Designing an antibody Fv against a bacterial KTSC domain-containing protein

The target sequence: MLLKRVVQLDDNGVEDVIEAIYDSSNLLKTTYLPKQQILYIYFKKGVVYSYYNVDKAVYTEFETAESQGTYHNKNFKNNNKYPYSKEFKMLNFEIQNINEEIEEALKNKLSQSNNG

The starting Fv: VH: QVQLQQSDAELVKPGASVKISCKASGYIFTDDSMHWVKQKPEQGLEWIGYIQFKNGKAKYNEKFKGKATLTADKSSSTAYMQLNSLTSEDSAVYFCKMGSHAYWGQGTTLTVSS VL: DIVMTQSQKFMSTSLGNRVSVTCKASQNINDDLAWFQQKPGQSPKTLIYSASKRYSGVPDRFTGSGSGTDFTLTINNVQSEDLAEYFCQQEDDEPYTFGGGTKLEIK

A model of the two together, with the target as the first chain:
């Protein structure tokens, strides 16, 4: 489930980078580059995979899916339409920083729901 | 692809300070860090530390605490390393490297000469 | 600190041969090992991460293997452009220490 998204625009006001964090059993974060059609998926164990040829419509379906883990397994994993690469493994402190951001986003969401 | 451009070589006297820059072009992952490495001829490579652009937090190899100070300017995608109280032992080539990318900066040669 | 040992400082080979550069960690580092190449007068380039994974653009004649404490970079079908020094670096725990390097000469 999407928790938070941040969009960076280029000098012409066009979407350059979309970053999102999730409440998910398998995924921490994604970075999507619309112009390059590259989706980076950050898994909980710290491994980052790139998926190529991911157009904006497909990315939007993934971002808004009820389960990003299920969507990944059904649509990206073992699919020749979306070539992939294992890019790198995050260092422990980098994983911790993302987990803290997720915890804060969950706390804010629960606080808004309980107070409203 | 990220490309890293470091500042020019420096020739300085003992006791001075120097500030080496490393500018990243292209996309930088917000959770990524800029690492700094010292290379002396015949003595190999030493990890100095890193700085994160996201939060400005730095971490140091204990050996370099007090010698090096790492800072970053997120708006210009530039990381800096200041080296203080220079001695001839600080003469080396210094590299920057993003944690998530294969490419290193071109290196900055520091010569400390009395 | 985790000590990384490359026992051979120099190696010499001929074009087309196979060579192996070894790296030993003083404790278990799982697969948190990188290999990088530094050609004379140039900055380093990382070839391998997670012990065995090649970065994009790295020829498949470069192969990383091992886990735990013993790691090997194998160069198959050595080419003239492989004249370089090869270093390992552990990425398991701070400080992220390097091996002493292995200089490959081609005769």
């Amino acid at each position: 489930m999407l928790l938070k998204r941040v969009v960076q625009l280029d000098d012409n006001g066009v979407e350059d980078v979309i970053e999102a964090i999730y409440d998910s059993s398998n995924l921490l974060k994604t970075t999507y580059l619309p112009k390059q059609q590259i989706l980076y998926i950050y898994f909980k164990k710290g491994v980052v995979y790139s998926y190529y040829n991911v157009d904006k419509a497909v990315y939007t379906e993934f971002e808004t899916a009820e389960s990003q883990g299920t969507y990944h397994n059904k649509n990206f994993k073992n699919n020749n339409k979306y070539p992939y690469s294992k890019e790198f493994k995050m260092l422990n402190f980098e994983i911790q920083n993302i987990n803290e951001e997720i915890e804060e986003a969950l706390k804010n969401k629960l606080s808004q729901s309980n107070n409203g | 692809q990220v490309q890293l451009q470091q500042s020019d070589a420096e020739l300085v006297k003992p006791g001075a300070s120097v500030k080496i820059s490393c500018k990243a072009s292209g996309y930088i992952f917000t959770d990524d860090s800029m690492h700094w490495v010292k290379q002396k001829p015949e003595q190999g490579l030493e990890w100095i530390g890193y700085i994160q652009f996201k939060n400005g937090k730095a971490k140091y190899n204990e050996k370099f605490k007090g010698k090096a100070t790492l800072t970053a300017d997120k708006s210009s995608s530039t990381a800096y390393m200041q080296l203080n109280s220079l001695t001839s032992e600080d003469s080396a080539v210094y590299f920057c490297k993003m944690g998530s990318h294969a490419y290193w900066g071109q290196g900055t040669t520091l010569t400390v000469s009395s | 600190d985790i000590v990384m040992t490359q026992s051979q400082k120099f190696m010499s080979t001929s074009l087309g041969n196979r060579v192996s550069v070894t790296c030993k960690a003083s404790q278990n580092i799982n697969d948190d090992l990188a290999w990088f190449q530094q050609k004379p007068g140039q900055s380093p380039k990382t070839l391998i991460y997670s012990a065995s994974k090649r970065y994009s653009g790295v020829p498949d004649r470069f192969t990383g293997s091992g886990s735990g404490t013993d790691f090997t970079l194998t160069i198959n079908n050595v080419q003239s452009e492989d004249l370089a020094e090869y270093f390992c670096q552990q990425e398991d725990d701070e400080p992220y220490t390097f091996g002493g390097g292995t200089k490959l000469e081609i005769k």

The site combines a strand surface (target V17, E19, K29, T31, L33, Y40, Y42 and K86 to K89), a loop (M90 and L91) and a helical stretch (N92, F93, E94, N97, I98 and E101). Binder residues are marked VH or VL and numbered sequentially along each chain. All structures here are predicted, and every verdict on binding is computed from their interfaces rather than measured. Each candidate is built on, and compared with, the reference: the best design so far.

1. Is VH S33V likely to make the binder stickier toward the target? Prediction: no, likely less sticky. In the reference, this CDR-H1 serine hydrogen-bonds to target E94. Valine has no hydroxyl to offer the carboxylate, a plausible cause, but the candidate cannot be placed reliably enough to read its contacts. The serine stays.

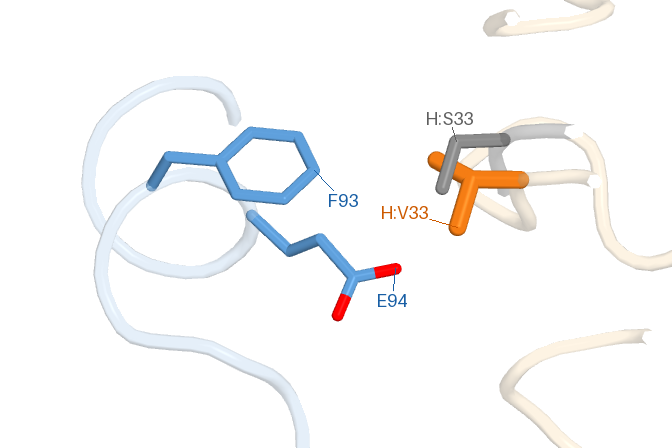
VH S33V beside target F93 and E94, with the old side chain gray, the new one orange and the target's residues blue. Throughout, dashed lines are the polar contacts of just the one model drawn; only those that persist from model to model count as bonds in the text.

2. Does the VH Y27D variant bind more tightly or more loosely than the reference? Prediction: far more loosely. The CDR-H1 tyrosine lies across target V17, T31 and L33 and hydrogen-bonds to E19. The candidate's pose is uncertain, so we can only infer that aspartate leaves that patch uncovered and brings a negative charge toward E19. The tyrosine stays.

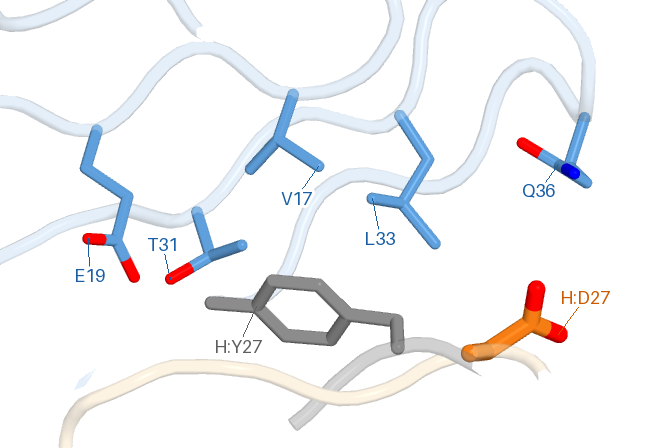
VH Y27D laid onto the earlier design's pose, with target V17, E19, T31, L33 and Q36.

3. Is it true that VL D32N/E91L would leave binding unaffected? Prediction: no, binding would rise. In CDR-L1, VL N32 hydrogen-bonds to target K89 where the aspartate forms a salt bridge, and neighboring VL D31 takes up that pairing. In CDR-L3, leucine replaces glutamate against target L91, plausibly a better match for a nonpolar partner. VH H101 also gains contact with target F88, and the VL D92 backbone bonds to target N92. The swaps come together, so neither can claim the credit. This candidate becomes the reference.

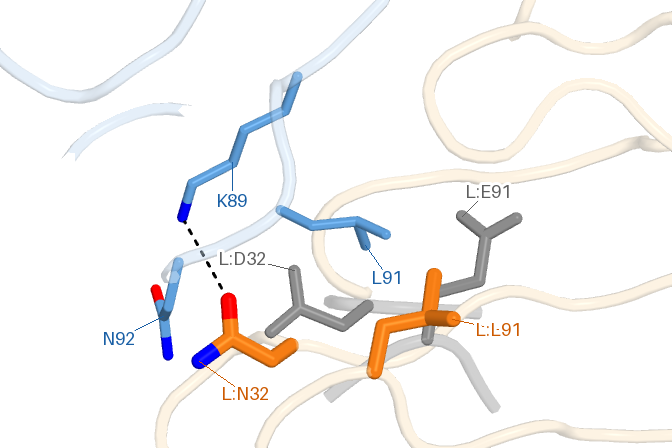
VL D32N/E91L with target K89, L91 and N92.

4. Does VH H101N hurt binding? Prediction: yes, it hurts. The CDR-H3 histidine rests against target F88, whereas asparagine finds no steady partner. VH D31 also shifts away from target I98 and E101. A small polar amide probably covers a phenyl ring less well than histidine's ring does. The swap is dropped.

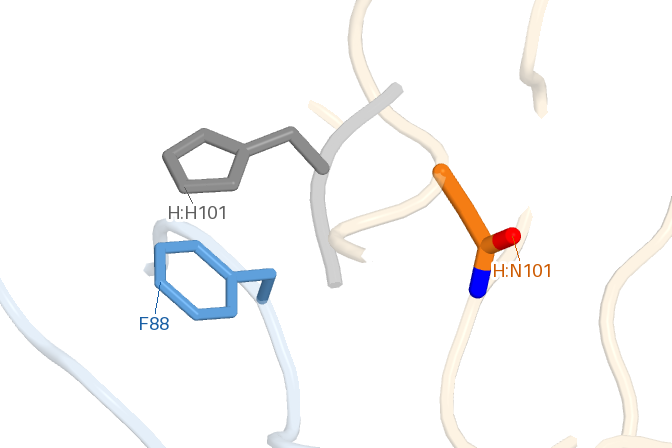
VH H101N with target F88.

5. Is VH S33D likely to make the binder stickier? Prediction: no, likely much less sticky. The reference serine bonds to target E94 through both backbone and side chain. Aspartate touches target F93 but loses those bonds and sets one negative charge beside another. VH Q52 also leaves target F93, and VH K54 loses its salt bridge to target E101. Repulsion from E94 may be unsettling the whole helix contact. The reference stands.

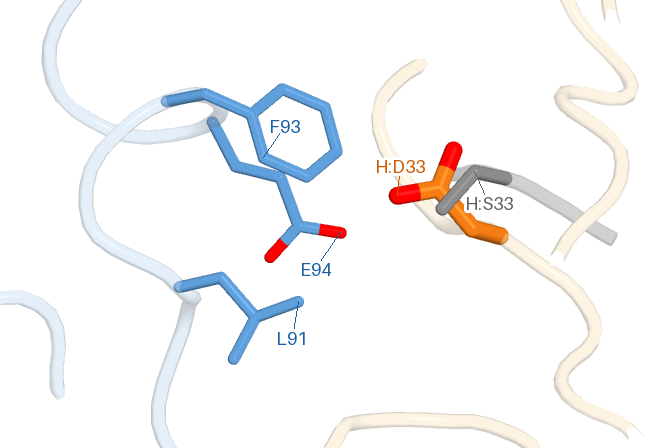
VH S33D with target L91, F93 and E94.

6. Does the VH T30S variant bind more tightly or more loosely than the reference? Prediction: neither; it binds about as well. Threonine and serine at this CDR-H1 position both hydrogen-bond to target E19 and K29. The hydroxyl survives, and the methyl group apparently adds little. With no gain, we keep threonine.

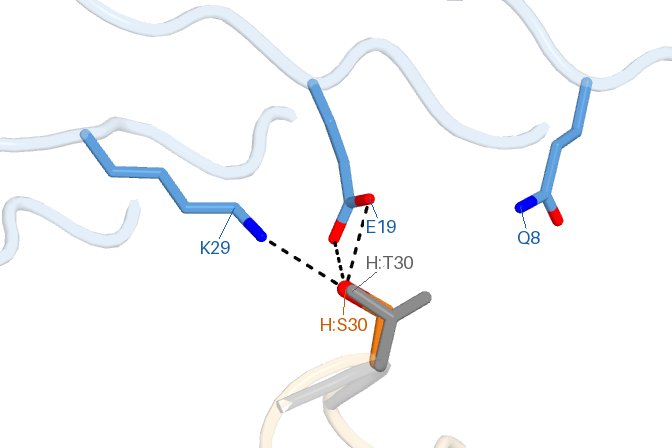
VH T30S with target Q8, E19 and K29.

7. Is it true that VH D31A/VL S56V would leave binding unaffected? Prediction: no, binding would drop. VH A31 still touches target I98 and removes a like charge near target E101, but it gives up the salt bridge to target K29. In CDR-L2, VL V56 just grazes target S85, where serine has no steady contact. VH F29 gains contact with target T31. The lost salt bridge is the natural suspect, though the pairing leaves that unproven. Neither swap is kept.

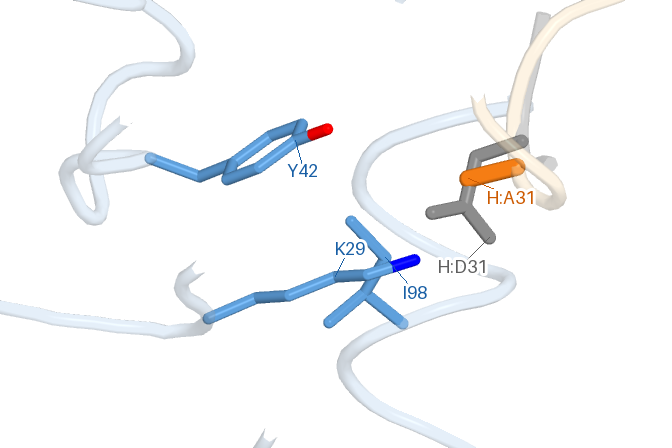
VH D31A with target K29, Y42 and I98.

8. Does VH F29Y/VL D31Y hurt binding? Prediction: yes, it hurts. VH F29, in CDR-H1, nestles among target Y40, Y42 and F88. Tyrosine there retains only F88, although VH Y27 now reaches Y40. Meanwhile VL Y31 loses the aspartate's salt bridge to target K89 and finds nothing in its place. The added hydroxyl may fit the aromatic cluster poorly, the lost charge may matter, or both. We discard the pair.

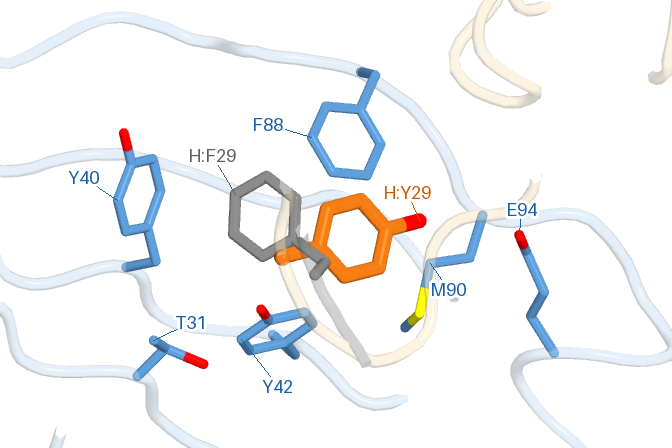
VH F29Y with target T31, Y40, Y42, F88, M90 and E94.

9. Is VH S33N likely to make the binder stickier? Prediction: no, likely less sticky. Asparagine still hydrogen-bonds to target E94, but the bond from the binder's backbone disappears. VH D31 and D32 move away from the helix, costing the contact with target I98, while VL D92 gains a hydrogen bond to target N92. Alongside valine and aspartate, this suggests that the position needs small size as well as a hydrogen-bond donor. Serine remains.

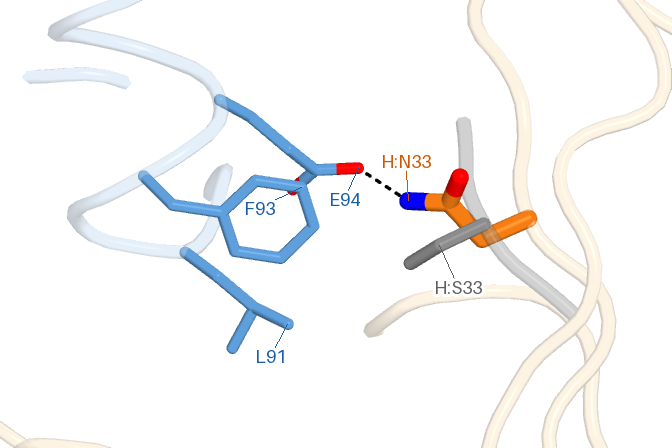
VH S33N with target L91, F93 and E94.

10. Does the VH H101P variant bind more tightly or more loosely than the reference? Prediction: neither; it binds about as well. Proline sits against target F88 as histidine does. Recall that asparagine loses this contact and fares worse. Covering F88 therefore seems to count for more than histidine's aromaticity or its nitrogens. The reference is unchanged.

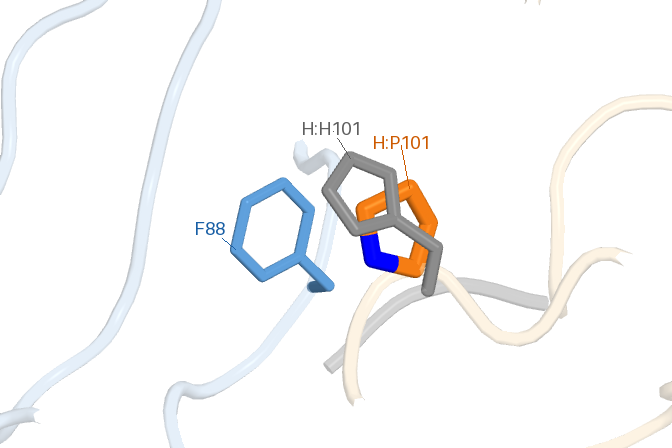
VH H101P with target F88.

11. Is it true that VH Y50W would leave binding unaffected? Prediction: yes, essentially unaffected. Either aromatic side chain at this CDR-H2 position meets target F93. With tryptophan, however, VH Q52 leaves F93, VH K54 loses its salt bridge to target E101, and VH H101 leaves target F88. The larger ring may compensate, but the contacts alone do not explain the tie. We keep tyrosine.

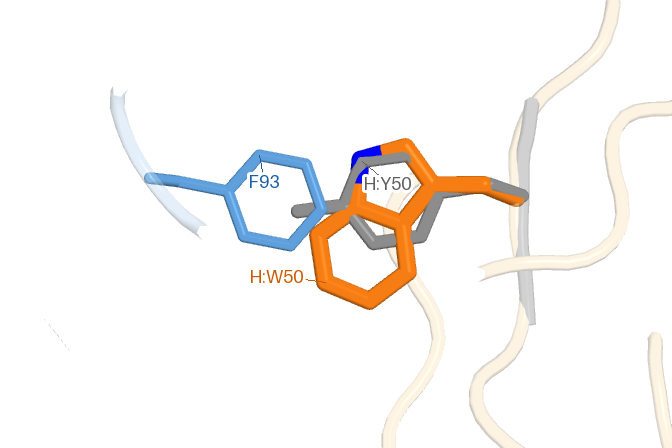
VH Y50W with target F93.

12. Does VH Q52F hurt binding? Prediction: no, binding is essentially unchanged. The CDR-H2 glutamine lies against target F93, and phenylalanine touches both F93 and N97. The added contact brings no clear benefit, perhaps because this partly polar stretch of helix suits an amide as well as a ring. Glutamine stays.

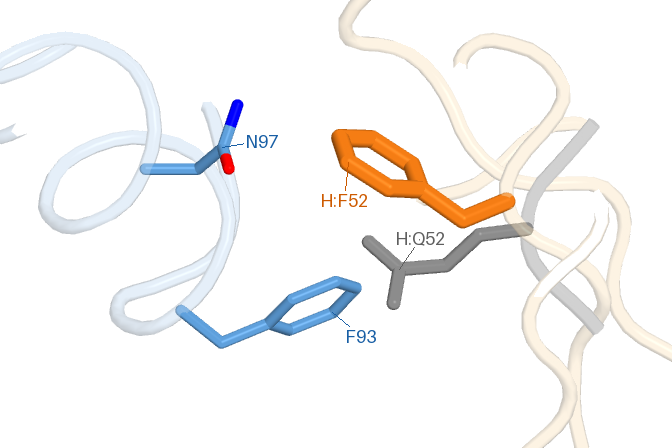
VH Q52F with target F93 and N97.

13. Is VH D31K/S33E likely to make the binder stickier? Prediction: no, likely less sticky. VH K31 faces target K29 with a like charge in place of a salt bridge, and no longer touches I98. VH E33 reaches target F93 but trades the hydrogen bonds to E94 for another like-charge encounter. VH Q52 and K54 lose their hold on the helix, while VL K53 gains target V47 and VL S56 bonds to the target K86 backbone. Both swaps plausibly cause repulsion, in shares we cannot separate. Neither goes forward.

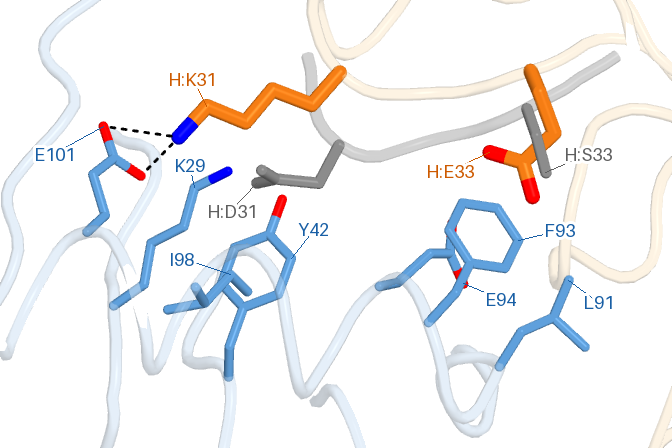
VH D31K/S33E with target K29, Y42, L91, F93, E94, I98 and E101.

14. Does the VL S50W/L91V variant bind more tightly or more loosely than the reference? Prediction: far more loosely. The CDR-L2 serine only brushes target K89, whereas tryptophan spreads over K45, V47 and K89. The shorter VL V91 still meets target L91. Yet VL D31 loses its salt bridge to target K89, VL Y49 leaves target F88, and the VL D92 backbone lets go of target N92. The bulky ring may displace VL, or valine may fill its space less well; the pair cannot tell us which. Both are set aside.

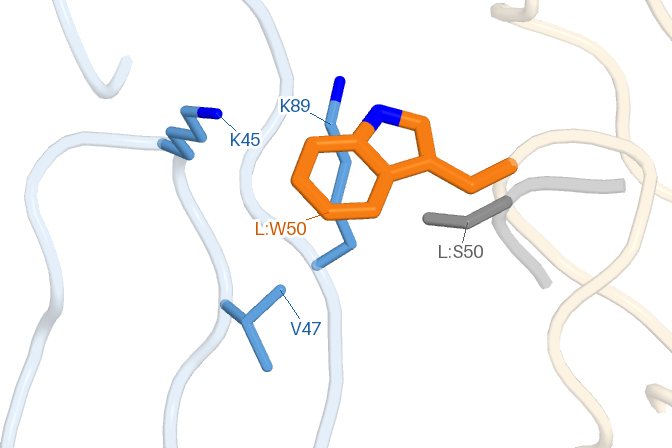
VL S50W with target K45, V47 and K89.

15. Is it true that VH D32L would leave binding unaffected? Prediction: no, binding would rise. This CDR-H1 aspartate sits near the like charge of target E94. Leucine removes that charge and settles against target F88, and VH D31 adds close contact with target K29. Relieved repulsion and new nonpolar contact appear to outweigh the loss of the VH T30 bond to target E19 and of the VL Y49 contact with F88. This candidate is the new reference.

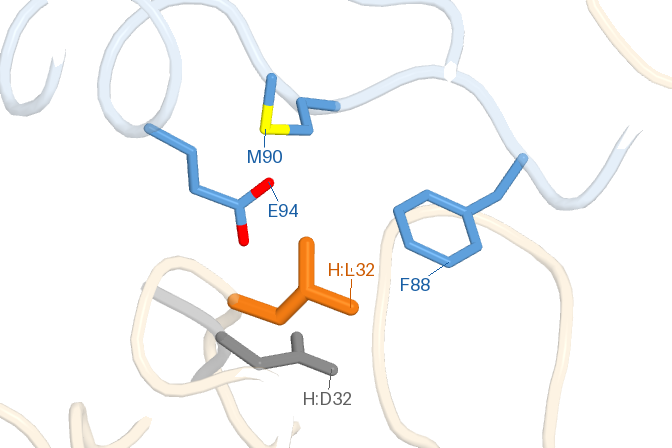
VH D32L with target F88, M90 and E94.

16. Does VH S100G hurt binding? Prediction: no, it helps. The CDR-H3 serine presses against target L91, while glycine hardly reaches it. Less contact does not explain a gain. Glycine may let the short loop adopt a more comfortable shape, but that is conjecture. The swap joins the reference.

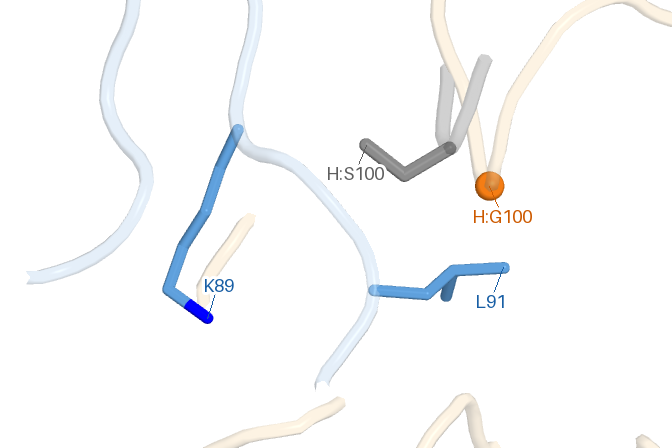
VH S100G with target K89 and L91.

17. Is VL Y55K likely to make the binder stickier? Prediction: no, likely unchanged. The CDR-L2 tyrosine skims target E87, and lysine hydrogen-bonds to that residue's backbone. VL Y49 regains target F88, and VL S56 bonds to the target K86 backbone. The additions bring no net gain, perhaps because polar bonds at the rim compete with water. The swap is not kept.

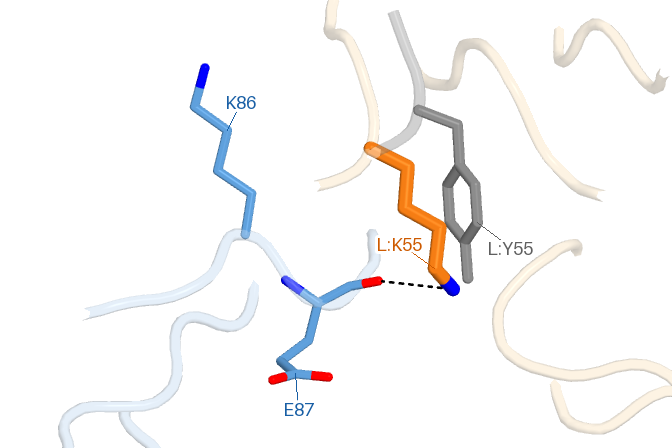
VL Y55K with target K86 and E87.

The best design overall is candidate 16, which carries VH D32L/S100G and VL D32N/E91L. It is predicted to bind far better than the starting Fv, and its modelled interface is confident.

Its sequence: VH: QVQLQQSDAELVKPGASVKISCKASGYIFTDLSMHWVKQKPEQGLEWIGYIQFKNGKAKYNEKFKGKATLTADKSSSTAYMQLNSLTSEDSAVYFCKMGGHAYWGQGTTLTVSS VL: DIVMTQSQKFMSTSLGNRVSVTCKASQNINDNLAWFQQKPGQSPKTLIYSASKRYSGVPDRFTGSGSGTDFTLTINNVQSEDLAEYFCQQLDDEPYTFGGGTKLEIK

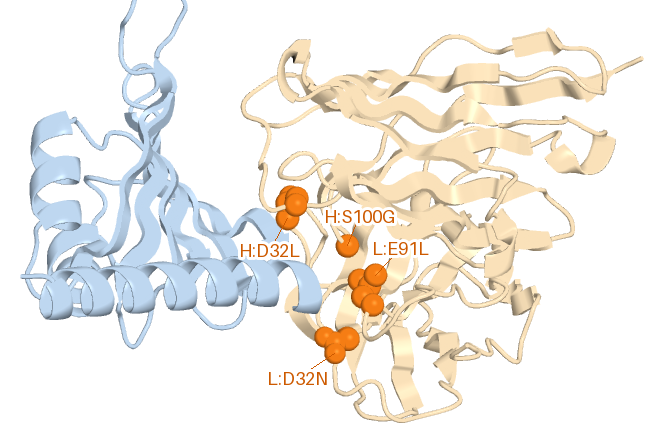
The whole final complex, with the target pale blue, the binder pale orange and the side chains that differ from the start as orange spheres.

So what does this target want from a binder? The predictions favor aromatic and nonpolar cover for its hydrophobic patches. VH Y27 spans target V17, T31 and L33 while bonding to E19, and VH F29 meets target Y40 and F88. In the final model F88 is also surrounded by VH L32, H101, A102 and Y103, and an earlier candidate suggests that proline can stand in for the histidine. Target L91 is met by VL L91 and Y96, with glycine preferred to serine nearby at VH 100. Target F93 accepts tyrosine or tryptophan at VH 50, and glutamine or phenylalanine at VH 52.

Among the polar positions, the predictions favor serine at VH 33, whose small hydroxyl suits target E94 better than any alternative tried. They also lean toward aspartate at VH 31, opposite target K29, although that evidence comes only from paired swaps.

They argue against acids near target E94, at either VH 32 or VH 33, against aspartate at VH 27 and against asparagine at VH 101. More tentatively, they discourage lysine facing target K29, tyrosine at VH 29 and bulk at VL 50. Extra contact alone is not enough: in these models, it matters more that each side chain suits its partner and leaves its neighbors well seated.